# Editing a minibinder against a UPF0175 family protein

The target is a UPF0175 family protein from a Rubrobacteraceae bacterium.

Target sequence: MRVPENLMELAEAKSRSERTDRSTALRQLLYAGAEDYVVGLLEQGRISSGKAAELLETTVCRVHELARERGVEIDASVEDYRRSRESTAGLLE

Starting binder sequence: SELEEEARRFVIENLGVSEEEIDEDIEDVIELLARQLRRLRRALPGFSEEDYRAFLARQAARIRAAN

This is the structural model for those sequences.
Amino acid sequence: MRVPENLMELAEAKSRSERTDRSTALRQLLYAGAEDYVVGLLEQGRISSGKAAELLETTVCRVHELARERGVEIDASVEDYRRSRESTAGLLE
Amino acid sequence: SELEEEARRFVIENLGVSEEEIDEDIEDVIELLARQLRRLRRALPGFSEEDYRAFLARQAARIRAAN
Repeated sequence: MRVPENLMELAEAKSRSERTDRSTALRQLLYAGAEDYVVGLLEQGRISSGKAAELLETTVCRVHELARERGVEIDASVEDYRRSRESTAGLLE
Repeated sequence: SELEEEARRFVIENLGVSEEEIDEDIEDVIELLARQLRRLRRALPGFSEEDYRAFLARQAARIRAAN
């Protein structure tokens, strides 16, 4: 059975669109995965919200929003302690 | 670099893209992942091979679930 010629054209257009959508979707998934991973580090107490913001290239406010969305609480006293220890590391790159 | 090579391998293995099929859009994806890995290694004292593999495994699982 042969595929109609207009169906072939539709399949090619769909393929091009899917490749563009695929790379866009992959970047979005990588950003979202990094957010999930970094919020997980916050939950485990391995980093401060300030360090999380640096890792994600965003604000502490946004980090708190991401944590809230995922049900992760940020303990202010623990964050102050860890933030003090982290401040002695290089802050640029 | 080691992290760029690892990111490239991850993309090939998890996206079904041969090295010949990598274009500018896929190179940007590779670069983004490599940047994420560099930031994690730099920012986390004691970022181990286990942490590295766990991060990549989570990314692979997320991509697989989206497909």

All structures and binding effects described here are inferred by computation, not observed in experiments.

## Trial 1

The binder edits V17I, L32V, L33I and R39Y are predicted to impair binding severely, so the starting design remains the baseline. The variant has no reliable placement on the target. In the baseline, L32 rests against target R27, L30 and Y31, while R39 forms a salt bridge with target E57. A shorter valine and an uncharged tyrosine could undermine both, but no single edit can be blamed.

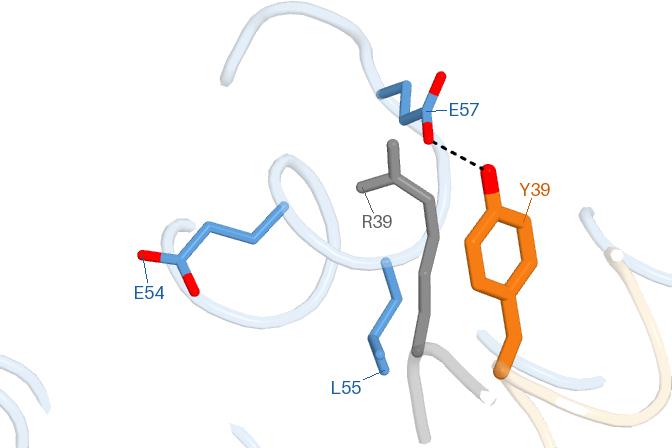
R39Y near target E54, L55 and E57, with the old side chain in gray, the new one in orange and target residues in blue. Here and below, any dashes link polar atoms that lie close in one sampled model; some don't hold up in repeat predictions, and the text doesn't count them.

## Trial 2

With Q36N, L40F, F55Y and Q59M, the modelled interaction gets weaker. Binder Q36 and Q59 each hydrogen-bond to the backbone of target L30, and both bonds disappear: N36 has no lasting contact, and M59 keeps only the packing against target L30 and G33. F40 and Y55 add contacts with target V38 and A34, respectively, evidently without enough benefit.

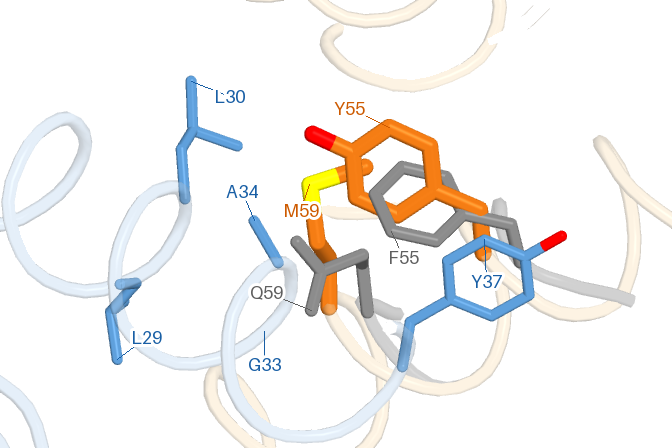
Q59M and F55Y beside target L29, L30, G33, A34 and Y37.

## Trial 3

L32A alone is inferior to the baseline by the score. Leucine in the binder's second helix reaches target R27, L30 and Y31, whereas alanine holds none of them. Its single methyl group is probably too small to cover this patch.

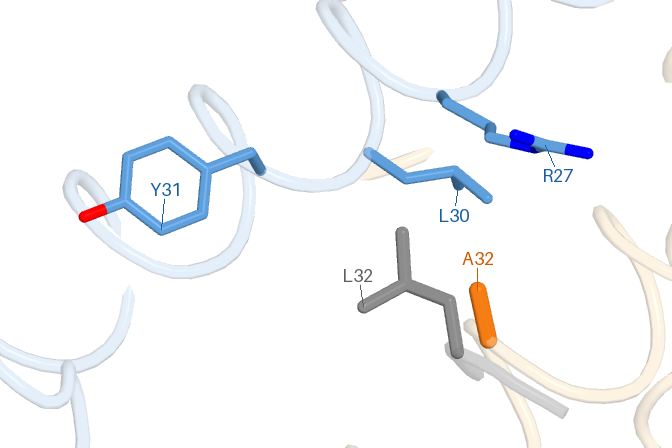
L32A facing target R27, L30 and Y31.

## Trial 4

L32Y, R39H, D51W and R62I make the modelled interaction much weaker. No dependable pose emerges. The edits remove three charged binder residues that form salt bridges: R39 with target E57, D51 with target R46, and R62 with target D36. That loss is a plausible cause, though the bulky Y32 may contribute.

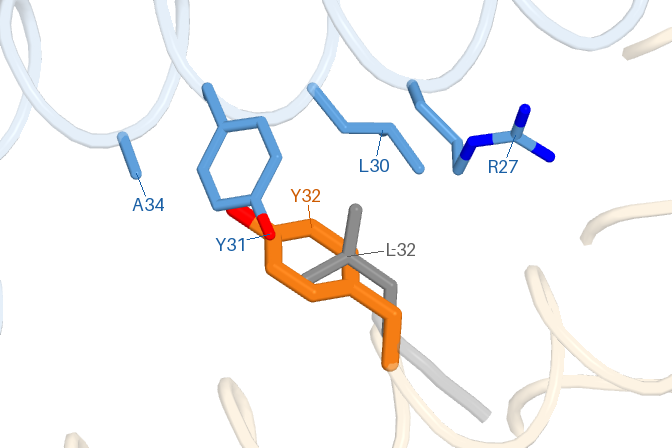
L32Y near target R27, L30, Y31 and A34, with the variant laid onto the earlier design's pose.

## Trial 5

The combination D25E, L32Y, R35K and F55N is predicted to impair binding. The binder shifts, with Y32 touching target L30 and Y31 but missing R27. K35 fails to keep arginine's salt bridge to target E57. New contacts, from E25 to target S23 and from N55 to the backbone of target G33, apparently do not compensate.

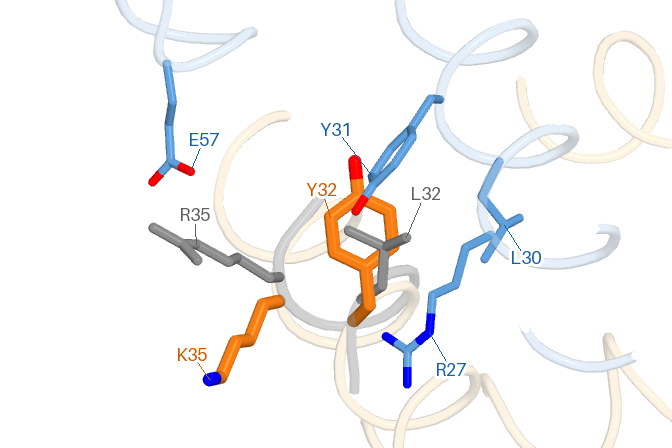
L32Y and R35K with target R27, L30, Y31 and E57.

## Trial 6

V29D is far inferior by the score. Valine in the binder's second helix lies against target L26, and with aspartate the complex has no trustworthy pose. The likely reason is the cost of stripping water from a charged group to place it against a leucine.

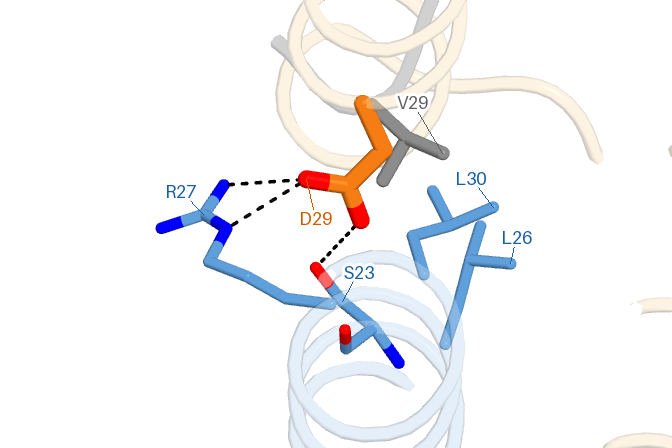
V29D among target S23, L26, R27 and L30.

## Trial 7

After D25N, D51I, F55M and R62K, the modelled interaction is weaker. The pose moves, and neither I51 nor K62 stays in contact, costing the salt bridges to target R46 and D36. Lysine keeps the positive charge but not arginine's packing along target L29, A32 and G33, which suggests that shape matters here too. M55 still meets target Y37.

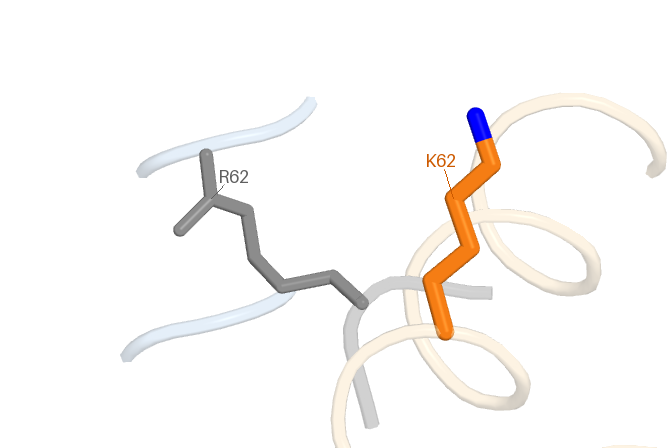
R62K, with the old binder laid onto the new pose and no target residue close enough to draw.

## Trial 8

Together, D28E, F47M, D51E and Q59M are predicted to impair binding greatly. Locally, much looks favorable: E28 gains a salt bridge to target R27, and E51 keeps the one to target R46. M59 loses a hydrogen bond, and some packing on target L29, L30 and L55 slips elsewhere, but the contacts do not readily explain so large a drop.

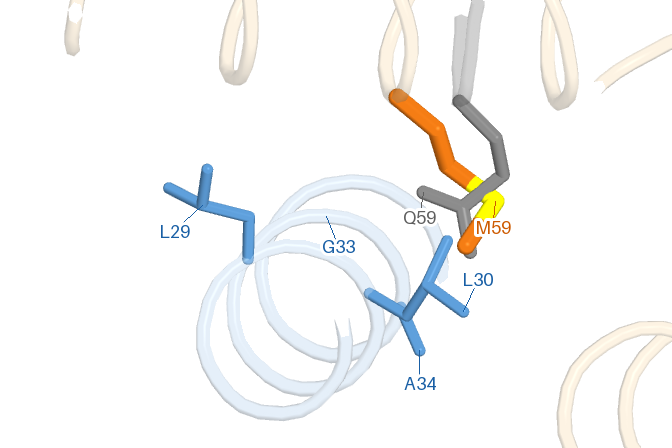
Q59M next to target L29, L30, G33 and A34.

## Trial 9

R42N leaves the score essentially unchanged, and the baseline stays. Neither side chain makes a persistent target contact from this spot on the binder's second helix. The backbone hydrogen bond between binder L15 and target R22 also vanishes, suggesting that it contributes little.

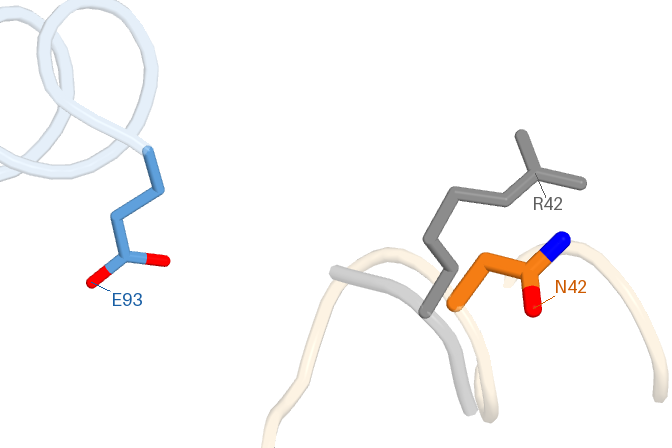
R42N and target E93.

## Trial 10

The modelled interaction becomes far weaker with L32F, R35H, L40K and D51N. The binder adopts a different pose, in which F32 misses target L30 and the other three edited residues have no stable contacts. The salt bridges to target E57 and R46 are gone. K40 also puts a charge where leucine nestled against target Y37 and L55, probably a poor match.

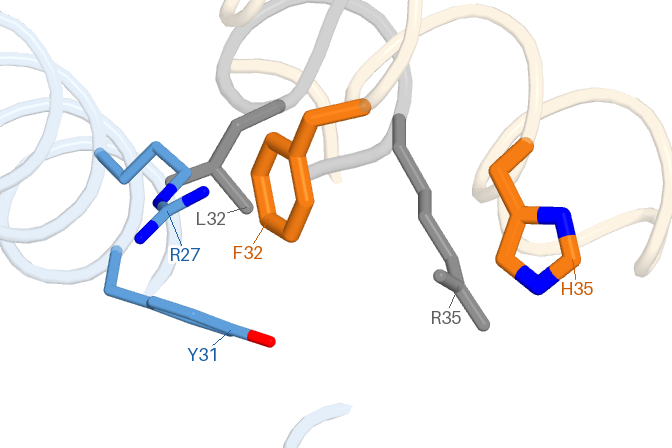
L32F and R35H near target R27 and Y31, with the old binder laid onto the new pose.

## Trial 11

L15E, L32Y, D51Q and R62E yield a design that is markedly inferior by the score. Its position on the target is uncertain, so only the old contacts offer clues. E15 replaces a leucine that leans on target L26, Q51 removes the charge paired with target R46, and E62 could repel target D36.

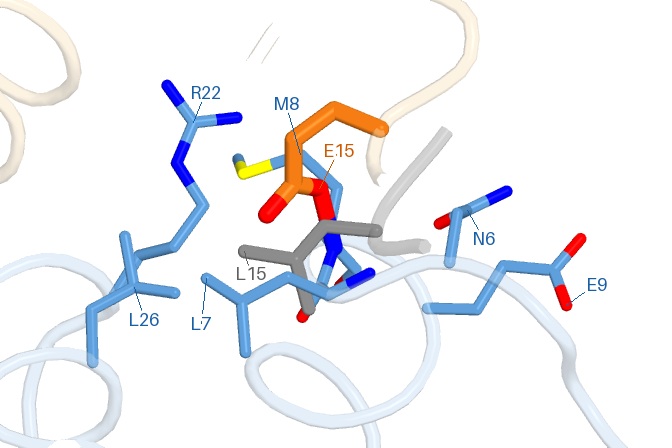
L15E with target N6, L7, M8, E9, R22 and L26.

## Trial 12

Q59I is predicted to improve binding, and it becomes the new baseline. In the binder's third helix, isoleucine gives up glutamine's hydrogen bond to the target L30 backbone but keeps the packing on L30 and G33. Binder R58 now reaches target G33 too.

Glycine has no side chain, so it leaves a shallow hollow that a compact nonpolar group may fit well. Methionine touched the same residues in trials 2 and 8, but its accompanying edits prevent a direct comparison.

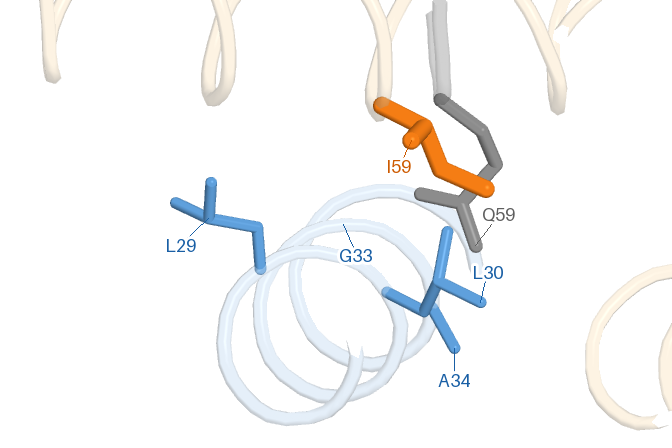
Q59I against target L29, L30, G33 and A34.

## Trial 13

With Q36M, the modelled interaction is about as strong as the new baseline's, and the edit is not kept. Glutamine now only grazes target L30, Y31 and A34, whereas methionine settles against all three. The fuller contact brings no clear gain by itself.

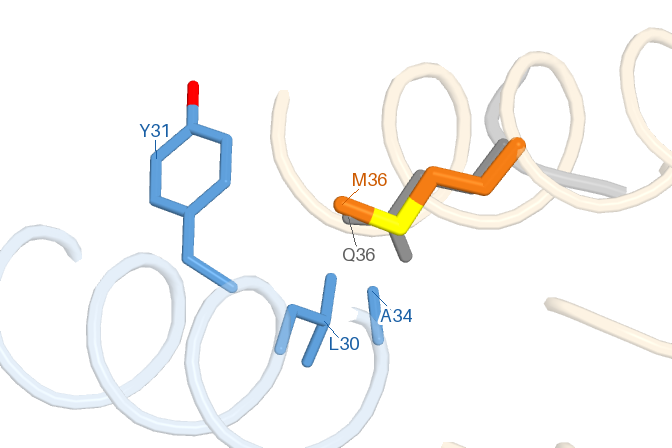
Q36M beside target L30, Y31 and A34.

## Trial 14

L33I is predicted to have little effect on binding, so L33 stays. Both residues touch target L30 from the binder's second helix. They share the same size and nonpolar character, and the different branching appears to be tolerated.

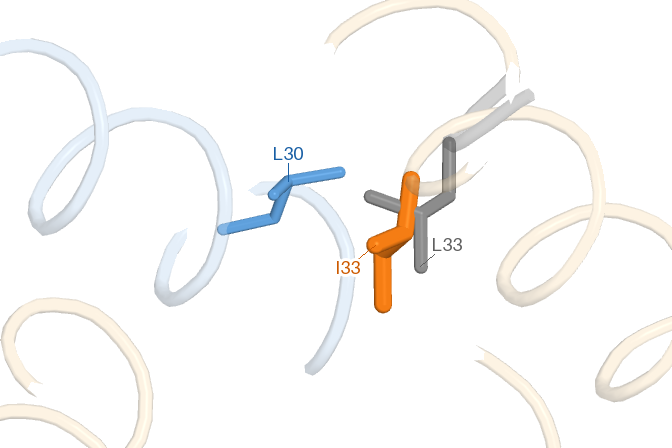
L33I and target L30.

## Trial 15

On its own, F55Y makes the modelled interaction weaker. Either ring lies against target A34 and Y37, so the contacts do not explain the difference. Tyrosine's extra hydroxyl finds no hydrogen-bond partner on the target and may be costly to accommodate.

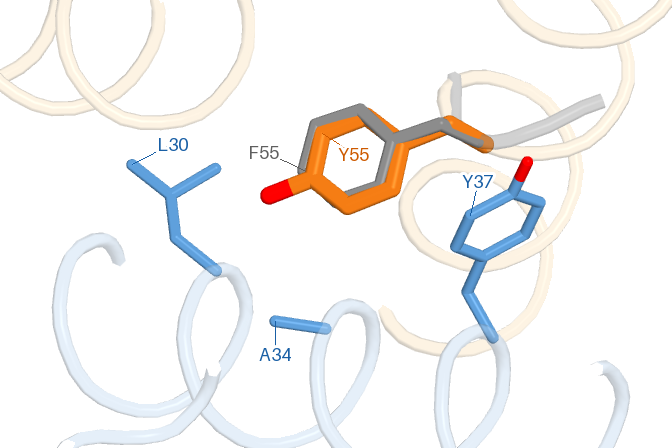
F55Y near target L30, A34 and Y37.

## Trial 16

The set L15M, L40Y, L44M and R58L is inferior by the score. M15 adds a contact with target L30, M44 adds one with target L55, and Y40 keeps leucine's partners. L58 loses touch with target G33 and removes a positive charge beside target D36. That might matter, but this trial cannot separate the four edits.

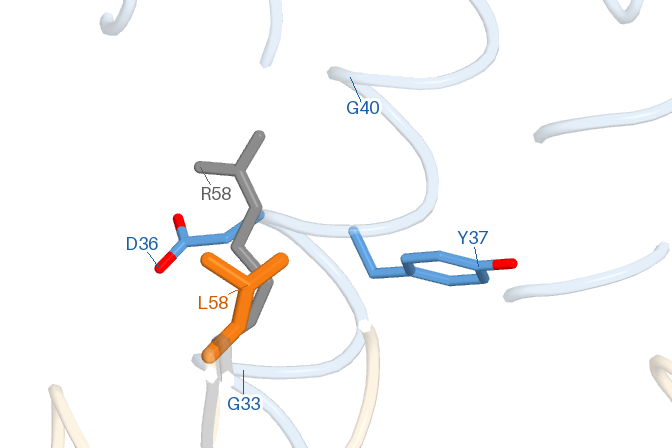
R58L alongside target G33, D36, Y37 and G40.

## Trial 17

V17I, Q36M, G46D and Y52V make the modelled interaction stronger, and all four enter the baseline. In a binder loop, D46 forms a salt bridge with target R46 where glycine had no regular contact. Nearby, binder F47 and D51 gain packing and a hydrogen bond, respectively, with target Y37. M36 again covers target L30, Y31 and A34, while I17 only brushes target R22 and V52 makes no lasting contact.

Since Q36M alone was neutral, the gain probably needs at least one other edit. The new salt bridge is an appealing explanation, but G46D is never tested alone.

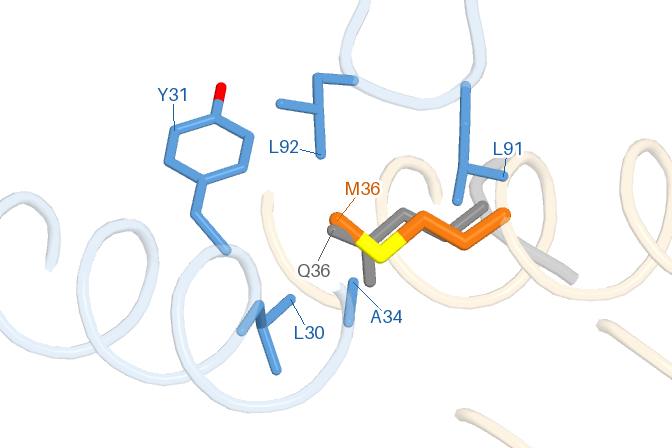
Q36M with target L30, Y31, A34, L91 and L92.

## Trial 18

L32I is roughly level with the baseline by the score, and is not carried forward. Isoleucine retains target R27 and L30 while letting go of Y31. Set beside the alanine result, this suggests that a leucine-sized nonpolar group matters more than that particular contact.

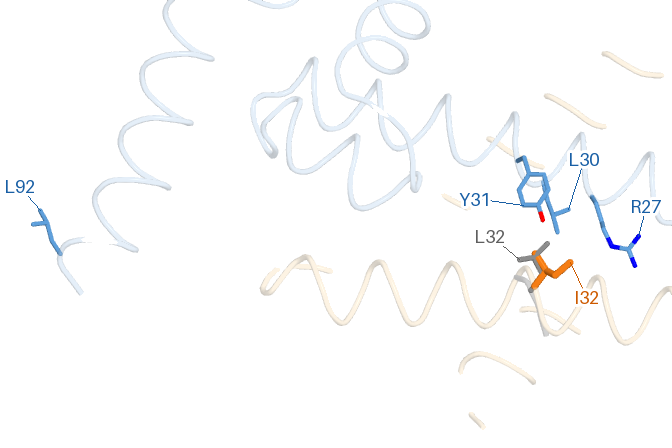
L32I near target R27, L30, Y31 and L92.

## The resulting design

The best design overall comes from trial 17 and carries V17I, Q36M, G46D, Y52V and Q59I. It is predicted to bind far better than the starting design, with a confidently modelled interface.

Final binder sequence: SELEEEARRFVIENLGISEEEIDEDIEDVIELLARMLRRLRRALPDFSEEDVRAFLARIAARIRAAN

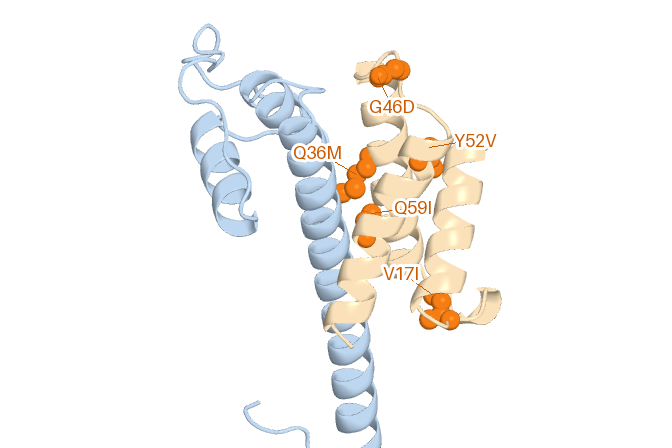
The whole final complex, with the target in pale blue, the binder in pale orange and side chains that differ from the start as orange spheres.

## What this target wants from a binder

The predictions favor nonpolar coverage of the target helix running from L26 to Y37, especially around L30. On the binder's second helix, that means valine at 29, leucine or isoleucine at 32 and 33, and leucine at 40, with methionine acceptable at 36. On the third helix, they favor isoleucine at 59 over target L30 and G33, and phenylalanine at 55 against target A34 and Y37.

Around this core, the favored design pairs binder D46 and D51 with target R46, and binder R62 with target D36, while binder R58 lies along target G33, D36 and Y37. Binder R35 and R39, initially paired with target E57, end up hydrogen-bonded to the backbone of the target's tail at E93 and G90. Support for these charged positions is less direct, because they were only edited in groups.

The clearest things to avoid are aspartate at binder position 29, alanine at 32 and tyrosine at 55, each predicted to impair binding on its own. Aromatic rings at 32 and uncharged residues at 51 also fared poorly, though always alongside other edits. Extra contacts alone do not guarantee a stronger predicted interaction.